# Editing a minibinder against a LolA-like chaperone

The target is a LolA-like outer membrane lipoprotein chaperone from Nitrosophilus, or possibly one domain of it. Its binding site spans strands, loops and a short helix, mixing hydrophobic and charged side chains.

Target sequence: MKIYITLFFIFTQLFAQIEINSFKSEFIQTIKDSSKKNISYYGKIYFRKPLKILWRYEKPIKKDIYIIGEKVVIVEPELEQVTISKYSDVNNIINILKGAQKITKNLYKAKYNDQKFLIYLDNEGNLKKIKFKDRFEKDVEILFLNPKQNIDIEDNIFEIVIDPSFDIIYN

Starting binder, 66 residues: DEIEDLSLEAQYFFRYLKRASERFLNNGSGADAERQRRILRRVFKRAREYFPDGDYYELYRRFFLR

This is the structural model for those sequences.
């Protein structure tokens, strides 16, 4: 009796999950404050399960955030600096999507590391938008443009190449 | 605090600029000091490029021109 209940629950969770095993897109990240004008960052994202993620910020600043397994590597070439850390909560999109629970058609909620996320799909099941509050209580919206899902992504995209002249900071 | 009077764009970019400035100020003499100065100039050039109406020039004057 308990085995059937457990199997039934697991089956319903898998059926409701977002099925994006690889992803490539342009993005616009907008940070909003009701008393100030917005700021937008532009870049490209790549991810491939189980846990390879690259957020490549291109404007207004250049920054690469690699999440490979349990390691976070942040490359800031304009600072000539690399930061190595264990966690980046907001940027772990694979784990955010893994925990997503359907609210209605094309709208999901997730909770990851005590943050709440709203996840929007388009009518074709493509990732369209993610909304959350950052640690400064600012509203953040990430809009995905020209998404390509479940495609082959070359592993060299996730290869971290660091100029040996950069400062390395361990967090 | 004068930072709070800046636009949101300037406040977020100022945090980035602050990191570069602190590395420059905490630096010793010699070749690394020159490198940190070049990095800080690069960051100010980027700020003017993307936020030309911001008050980053006043910050640049305070650090470099006086």
């Amino acid at each position: 009796m308990k085995i059937y209940i457990t199997l039934f629950f697991i089956f319903t969770q898998l059926f409701a999950q977002i099925e994006i095993n690889s992803f490539k897109s342009e993005f616009i990240q907008t940070i909003k404050d009701s008393s100030k004008k917005n700021i937008s960052y532009y870049g490209k994202i790549y991810f491939r399960k189980p846990l390879k993620i690259l957020w490549r910020y291109e404007k207004p600043i250049k920054k690469d955030i690699y999440i490979i397994g349990e390691k976070v590597v942040i490359v800031e070439p304009e600072l000539e600096q690399v930061t190595i850390s264990k966690y980046s909560d907001v940027n772990n999109i694979i784990n955010i999507l893994k925990g997503a629970q359907k609210i209605t058609k094309n709208l999901y909620k997730a909770k990851y590391n005590d943050q709440k996320f709203l996840i929007y799909l388009d009518n074709e099941g493509n990732l369209k938008k993610i909304k959350f509050k950052d640690r400064f209580e600012k509203d953040v919206e990430i809009l995905f443009l020209n998404p390509k899902q479940n495609i082959d992504i070359e592993d060299n995209i996730f290869e971290i190449v660091i100029d040996p002249s950069f400062d390395i900071i361990y967090n | 605090d004068e930072i709070e009077d800046l636009s949101l764009e300037a406040q977020y970019f100022f945090r980035y600029l602050k990191r570069a400035s602190e590395r420059f100020l905490n630096n010793g003499s010699g070749a690394d000091a020159e490198r940190q100065r070049r990095i800080l100039r690069r960051v100010f050039k980027r700020a003017r490029e993307y936020f030309p109406d911001g008050d980053y020039y006043e910050l640049y004057r305070r650090f470099f021109l006086r």

Each mutant is made from, and compared with, the best binder so far, called the template. All structures and outcomes here are computed predictions, untested by experiment.

## 1. Arg42→Tyr and Arg46→Tyr

How does binding compare after these edits to the binder's second helix?

It is predicted to be worse. The arginines form salt bridges with target Glu80 and Glu78, respectively, which neutral tyrosines cannot replace. The mutant has no reliable placement, and the pair is dropped.

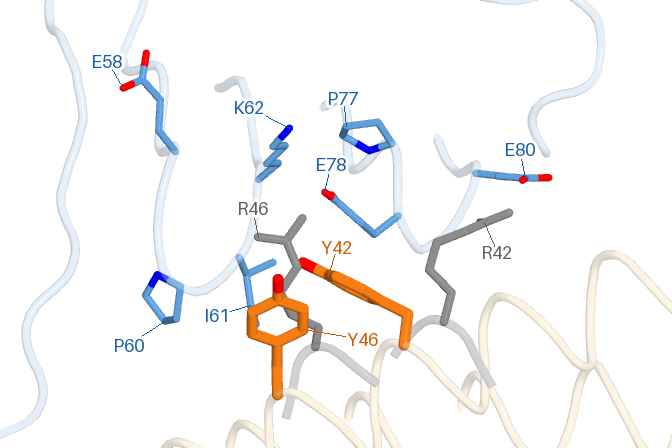
Arg42→Tyr and Arg46→Tyr near target Glu78 and Glu80, with old side chains gray, new ones orange and target residues blue. These views use one predicted model apiece and draw its polar contacts as dashes; a bond that most other predictions lack is treated as absent in the text.

## 2. Arg46→His

Is this edit a help, a hindrance or neither?

Neither, in the prediction. Histidine gives up the salt bridge to target Glu78 and a hydrogen bond to Pro60's backbone, but still touches Glu78 and hydrogen-bonds to it. Removing a positive charge near target Lys62 may offset the losses. The template stays.

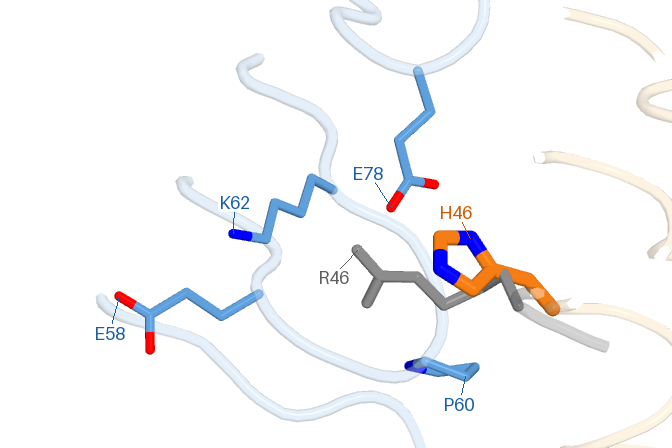
Arg46→His near target Pro60, Lys62 and Glu78.

## 3. Tyr12→Leu and Tyr50→Trp

With one edit in each of the binder's first two helices, is the complex more or less stable?

More stable, as modelled. Leu12 keeps target Ile39 and trades Ile31 and Lys138 for Ile61, while Trp50 keeps Pro60 but leaves Lys59. Binder Tyr16 gains a hydrogen bond to target Glu76, and binder Phe51 loses its contacts. The hydrophobic fit may improve, though neither edit can be credited alone. Both enter the template.

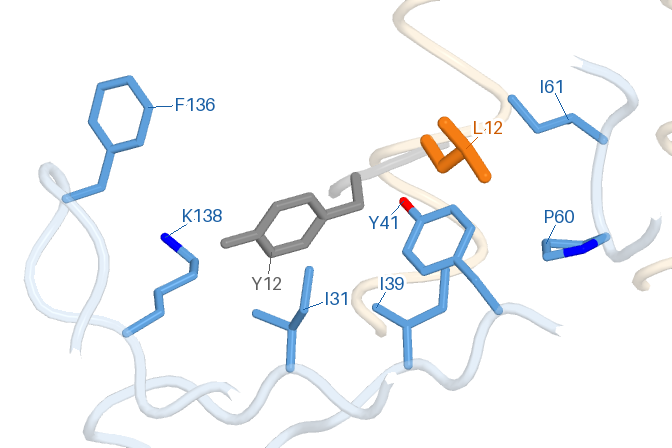
Tyr12→Leu near target Ile31, Ile39, Ile61 and Lys138.

## 4. Leu8→Phe and Arg35→Lys

What happens to binding with this pair?

Predicted binding gets much weaker. Leu8, in the first helix, rests against target Lys37, Asn38 and Ile39; Arg35, in the second, bridges target Glu80 and Asp167. Lysine keeps the charge but lacks arginine's forked tip. With no dependable structure, either edit could be responsible.

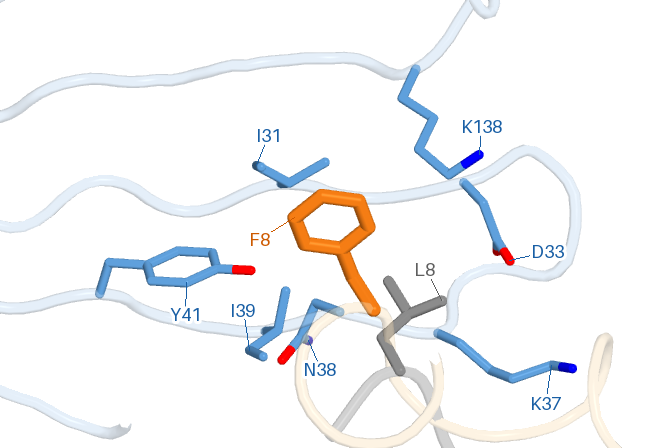
Leu8→Phe, overlaid on the earlier pose, near target Lys37, Asn38 and Ile39.

## 5. Glu9→Gln and Tyr16→Phe

How does the binder compare after these first-helix edits?

It is expected to bind worse. Glu9 touches target Ile39, while Tyr16 lies against target Ile61 and Leu79 and hydrogen-bonds to Glu76. Losing tyrosine's hydroxyl may matter, but the mutant's placement is uncertain and the edits are not separated.

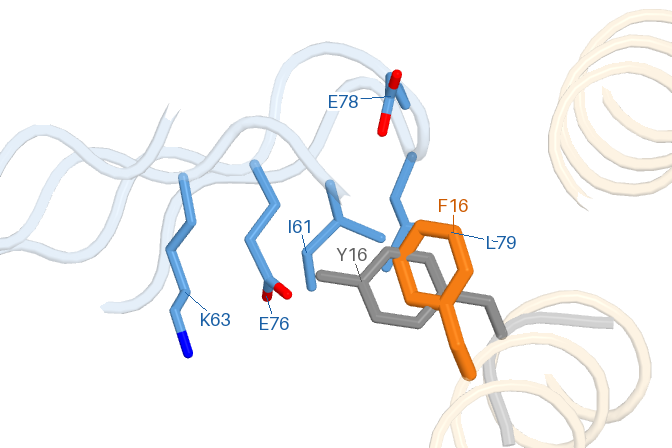
Tyr16→Phe near target Ile61, Glu76 and Leu79.

## 6. Arg35→His

Does this edit help or hinder?

It is a large predicted hindrance, leaving no convincing bound arrangement. Shorter and mostly uncharged, histidine probably cannot span target Glu80 and Asp167 as arginine does.

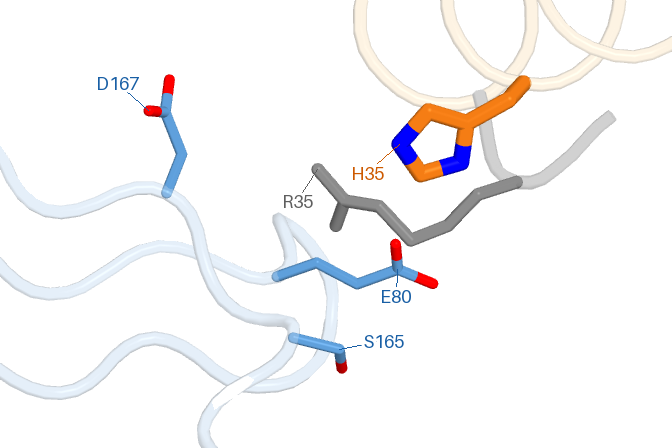
Arg35→His near target Glu80, Ser165 and Asp167.

## 7. Asp5→Trp

Would this edit in the binder's opening loop make the complex more or less stable?

Less stable, by prediction. Asp5 only grazes target Lys37, and the mutant cannot be placed reliably, so the contacts leave the loss unexplained.

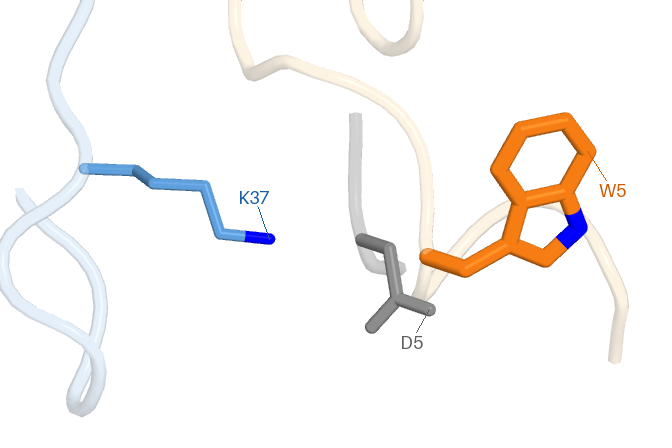
Asp5→Trp, overlaid on the earlier pose, near target Lys37.

## 8. Asp5→Trp and Arg35→Asn

What happens when these edits come together?

Computed binding weakens sharply, with no settled pose. The drop exceeds that of Asp5→Trp alone, suggesting an added cost from short, neutral asparagine, which cannot form salt bridges with target Glu80 and Asp167.

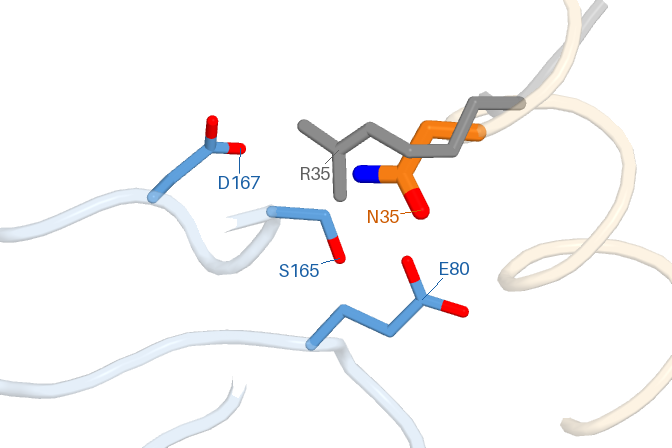
Arg35→Asn, overlaid on the earlier pose, near target Glu80 and Asp167.

## 9. Glu9→Phe

How does this mutant compare with the template?

It is modelled to bind worse. Glu9 touches target Ile39, a seemingly suitable neighbour for a hydrophobic ring. The ring may be too bulky, though no trustworthy structure emerges to show it.

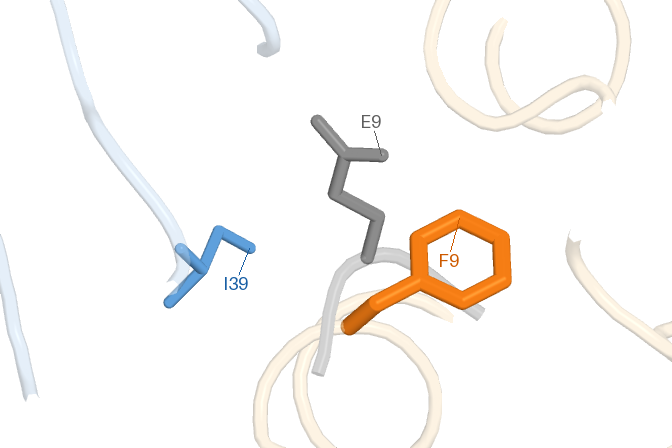
Glu9→Phe beside target Ile39.

## 10. Glu4→Gln and Leu8→Ala

What is the verdict on this pair?

A hindrance to predicted binding. Loop residue 4 loses its backbone hydrogen bond to target Lys37, and alanine keeps only target Ile39 among leucine's neighbours. Binder Glu9 gains a salt bridge to Lys37, apparently too little to compensate.

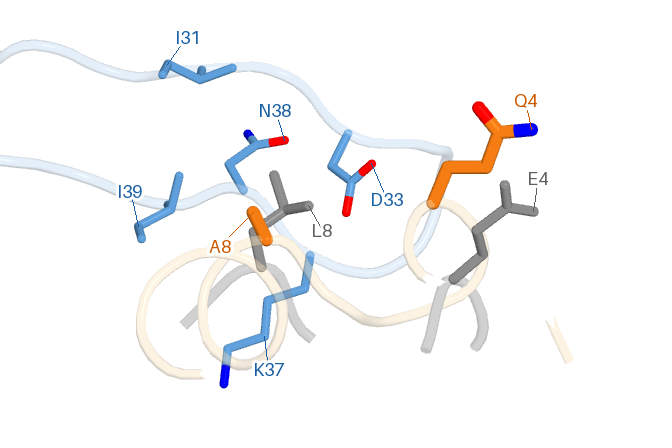
Leu8→Ala and Glu4→Gln near target Lys37, Asn38 and Ile39.

## 11. Glu9→His and Tyr16→Phe

Do these edits raise or lower the complex's stability?

They are expected to lower it, and the placement is unreliable. A ring replaces Glu9 beside target Ile39, and the hydroxyl that bonds to target Glu76 is again removed. Both mutants carrying Phe16 fare worse, but both also alter position 9.

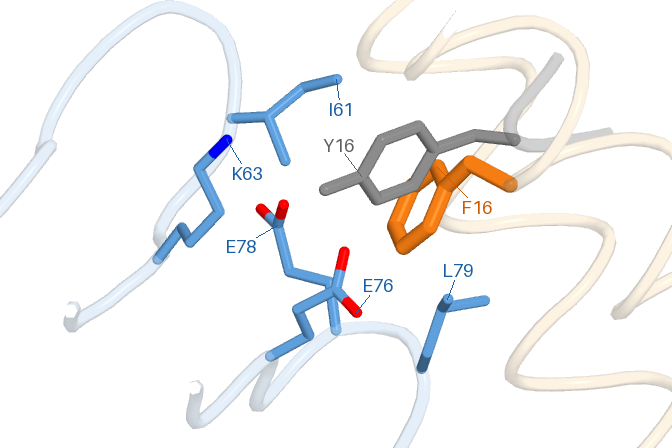
Tyr16→Phe near target Ile61, Glu76 and Leu79.

## 12. Arg35→Ala

What does this edit do to binding?

Modelled binding falls steeply, with no clear pose. A methyl group offers nothing to target Glu80 and Asp167. Since tiny alanine suffers as histidine does, the missing arginine is a likelier cause than crowding.

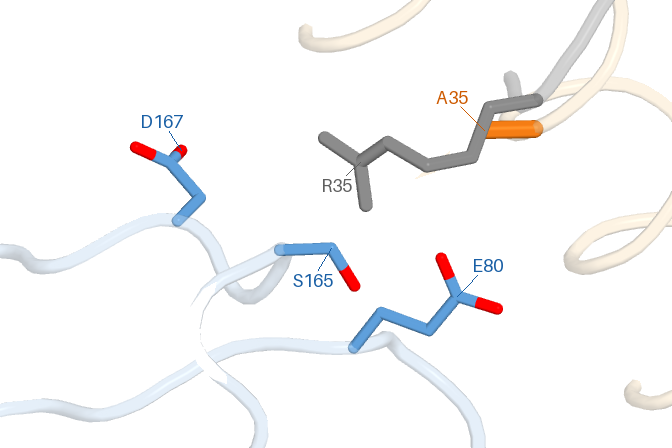
Arg35→Ala near target Glu80, Ser165 and Asp167.

## 13. Ile39→Met and Arg42→Pro

How does the binder fare after these second-helix edits?

It is predicted to bind far worse and cannot be placed with confidence. Binder Ile39 sits against target Leu79 and Glu80. Proline removes Arg42's bonds to target Glu78 and Glu80 and may kink the helix, although methionine's share is unknown.

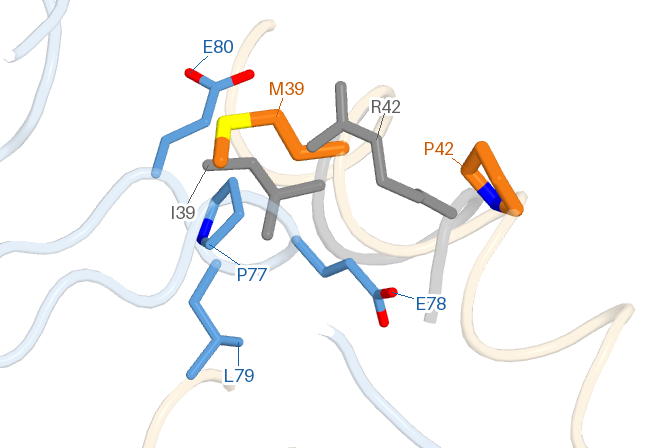
Ile39→Met and Arg42→Pro, overlaid on the earlier pose, near target Glu78, Leu79 and Glu80.

## 14. Arg23→Met

Is this first-helix edit useful, harmful or neutral?

Very harmful, as computed, with no reliable complex. Arg23 hydrogen-bonds to target Gln81 and forms a salt bridge with Asp167. Methionine is long but nonpolar, which suggests that reach alone is not enough.

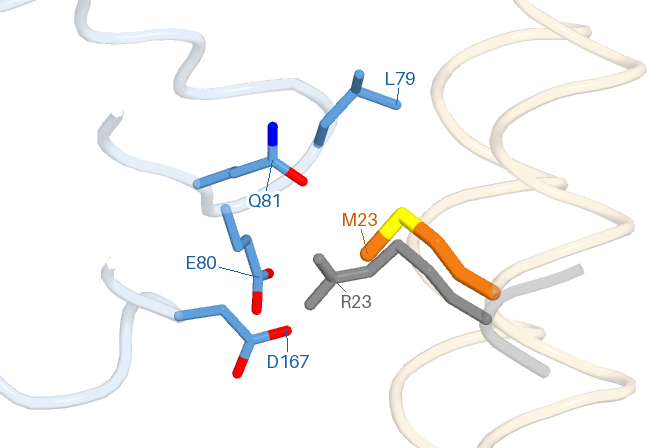
Arg23→Met near target Gln81 and Asp167.

## 15. Phe51→Val

Would this edit in the loop after the second helix leave the complex more or less stable?

Much more stable, in the prediction. Neither side chain touches the target consistently. Elsewhere, binder Asp5 gains a backbone hydrogen bond to target Lys37, binder Arg19 bonds to target Gln81, and binder Arg38 forms a salt bridge with target Glu80, while binder Leu12 leaves target Ile61. The benefit seems indirect, perhaps from the binder seating differently. Val51 joins the template.

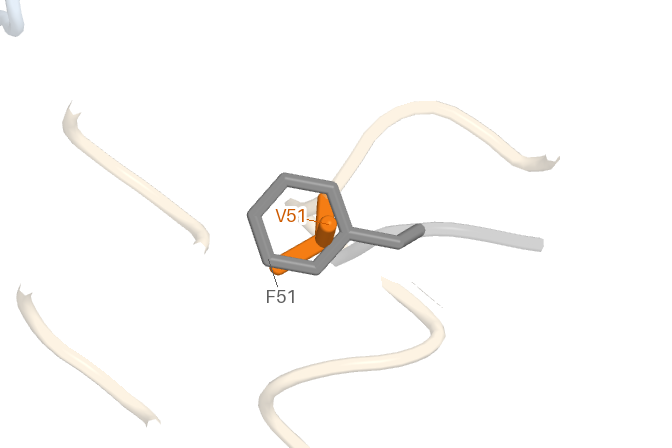
Phe51→Val, with no target residue close enough to draw.

## 16. Glu9→Thr

What happens to binding with this edit?

Predicted binding is roughly unchanged. Threonine only brushes target Ile39, where glutamate packed. Binder Leu12 regains target Ile61, and binder Asp5 loses its bond to target Lys37. Glu9's charge appears dispensable here, but the template stays.

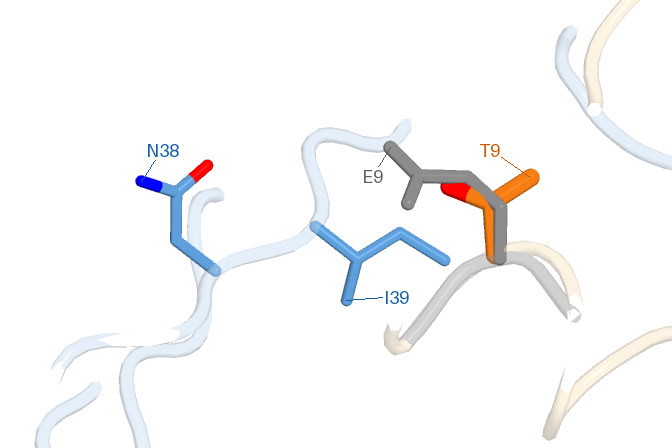
Glu9→Thr near target Asn38 and Ile39.

## 17. Leu6→Glu and Arg46→His

How does binding compare following this pair?

It is computed to be far worse. Loop residue 6 loses its backbone hydrogen bond to target Lys37. His46 still bonds to target Glu78, but loses arginine's salt bridge and bonds to the Glu58 and Pro60 backbones. Binder Arg38 also lets go of target Glu80. Arg46→His was tolerated alone, which points toward Leu6→Glu, though the template has since changed.

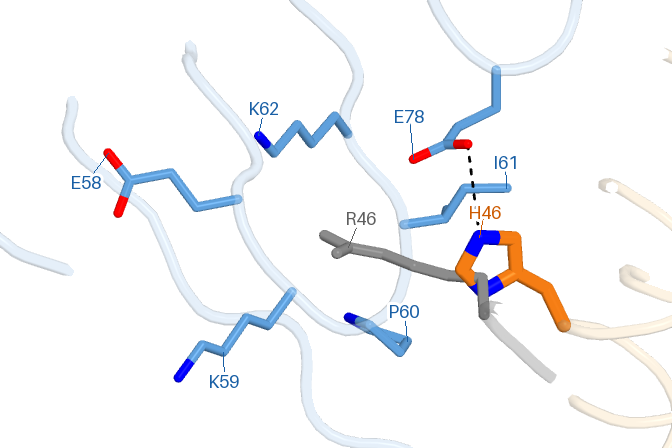
Arg46→His near target Glu58, Pro60 and Glu78.

## 18. Leu12→Ala and Val51→Leu

Are these edits a help or a hindrance?

A large hindrance, by prediction. Leu12 packs against target Ile39 and Tyr41, which alanine scarcely reaches. Position 51 still has no lasting contact, and binder Arg46 now sits near the like charge of target Lys62. Lost packing is a plausible cause, but Leu51 could also undo valine's indirect benefit.

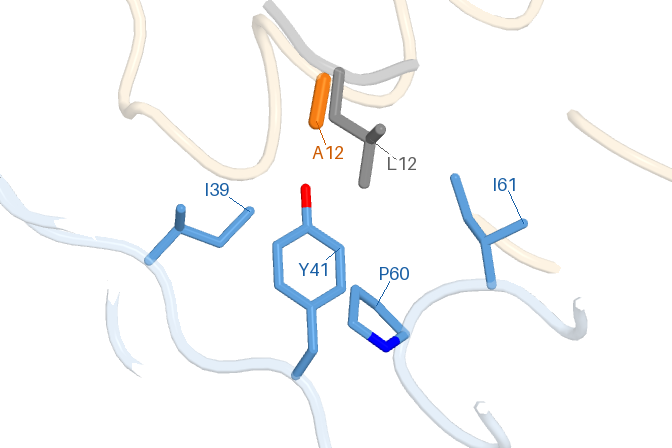
Leu12→Ala near target Ile39 and Tyr41.

## 19. Leu8→Trp

Does this edit make the complex more or less stable?

Far less stable, as modelled. Tryptophan hydrogen-bonds to the backbone of target Asn38 and reaches Ser40 and Pro60, but abandons Asp33 and Lys37. Binder Asp5 loses its bond to target Lys37, and binder Glu9 leaves target Ile39. The large ring seems to displace neighbouring contacts, outweighing its new ones.

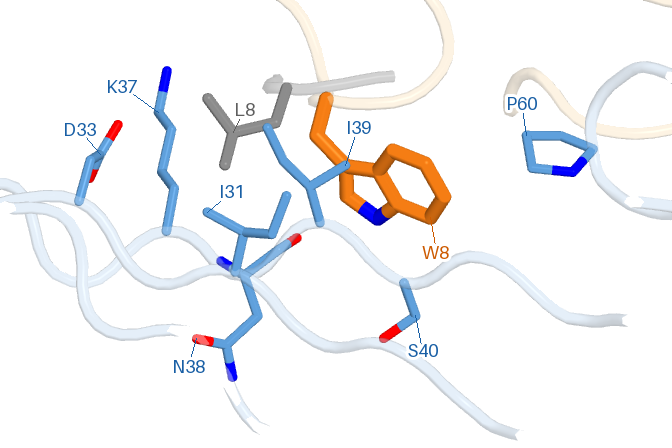
Leu8→Trp near target Lys37, Asn38, Ser40 and Pro60.

## What the predictions favor

The best design comes from mutant 15 and carries Tyr12→Leu, Tyr50→Trp and Phe51→Val. It is predicted to bind far better than the starting design, with a confidently modelled interface.

Final binder: DEIEDLSLEAQLFFRYLKRASERFLNNGSGADAERQRRILRRVFKRAREWVPDGDYYELYRRFFLR

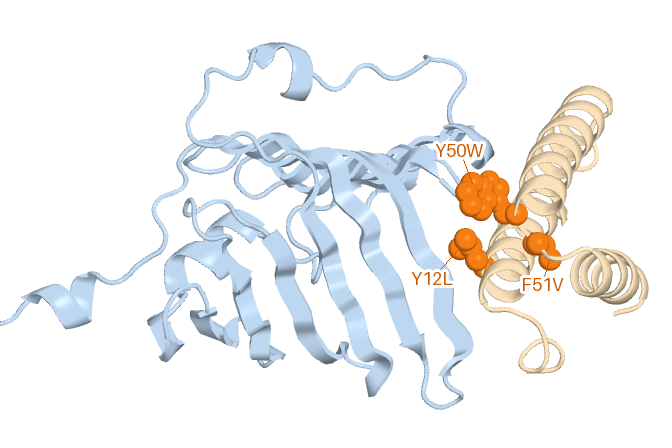
The final complex, with the target pale blue, the binder pale orange and side chains that differ from the start as orange spheres.

The predictions favor arginines facing the target's acidic patch of Glu76, Glu78, Glu80 and Asp167. Binder Arg23 and Arg35 have the clearest support, since single replacements are very costly. Binder Arg19, Arg38, Arg42 and Arg46 extend the network, with histidine tolerated at 46 on the starting template.

Across target Ile39, Tyr41, Pro60, Ile61 and Leu79, the favored binder presents medium-sized leucines at 8 and 12, aromatics at 13, 16 and 50, and isoleucine at 39. Tyr16 also bonds to target Glu76, though most of these positions are never tested alone. The backbone of binder residues 4 to 6 holds target Lys37. Away from direct contact, valine is favored over phenylalanine at binder position 51.

The predictions argue against removing the key arginines, putting bulky rings at binder positions 5, 8 or 9, and, less certainly, shrinking the leucines, charging position 6 or placing proline in the second helix.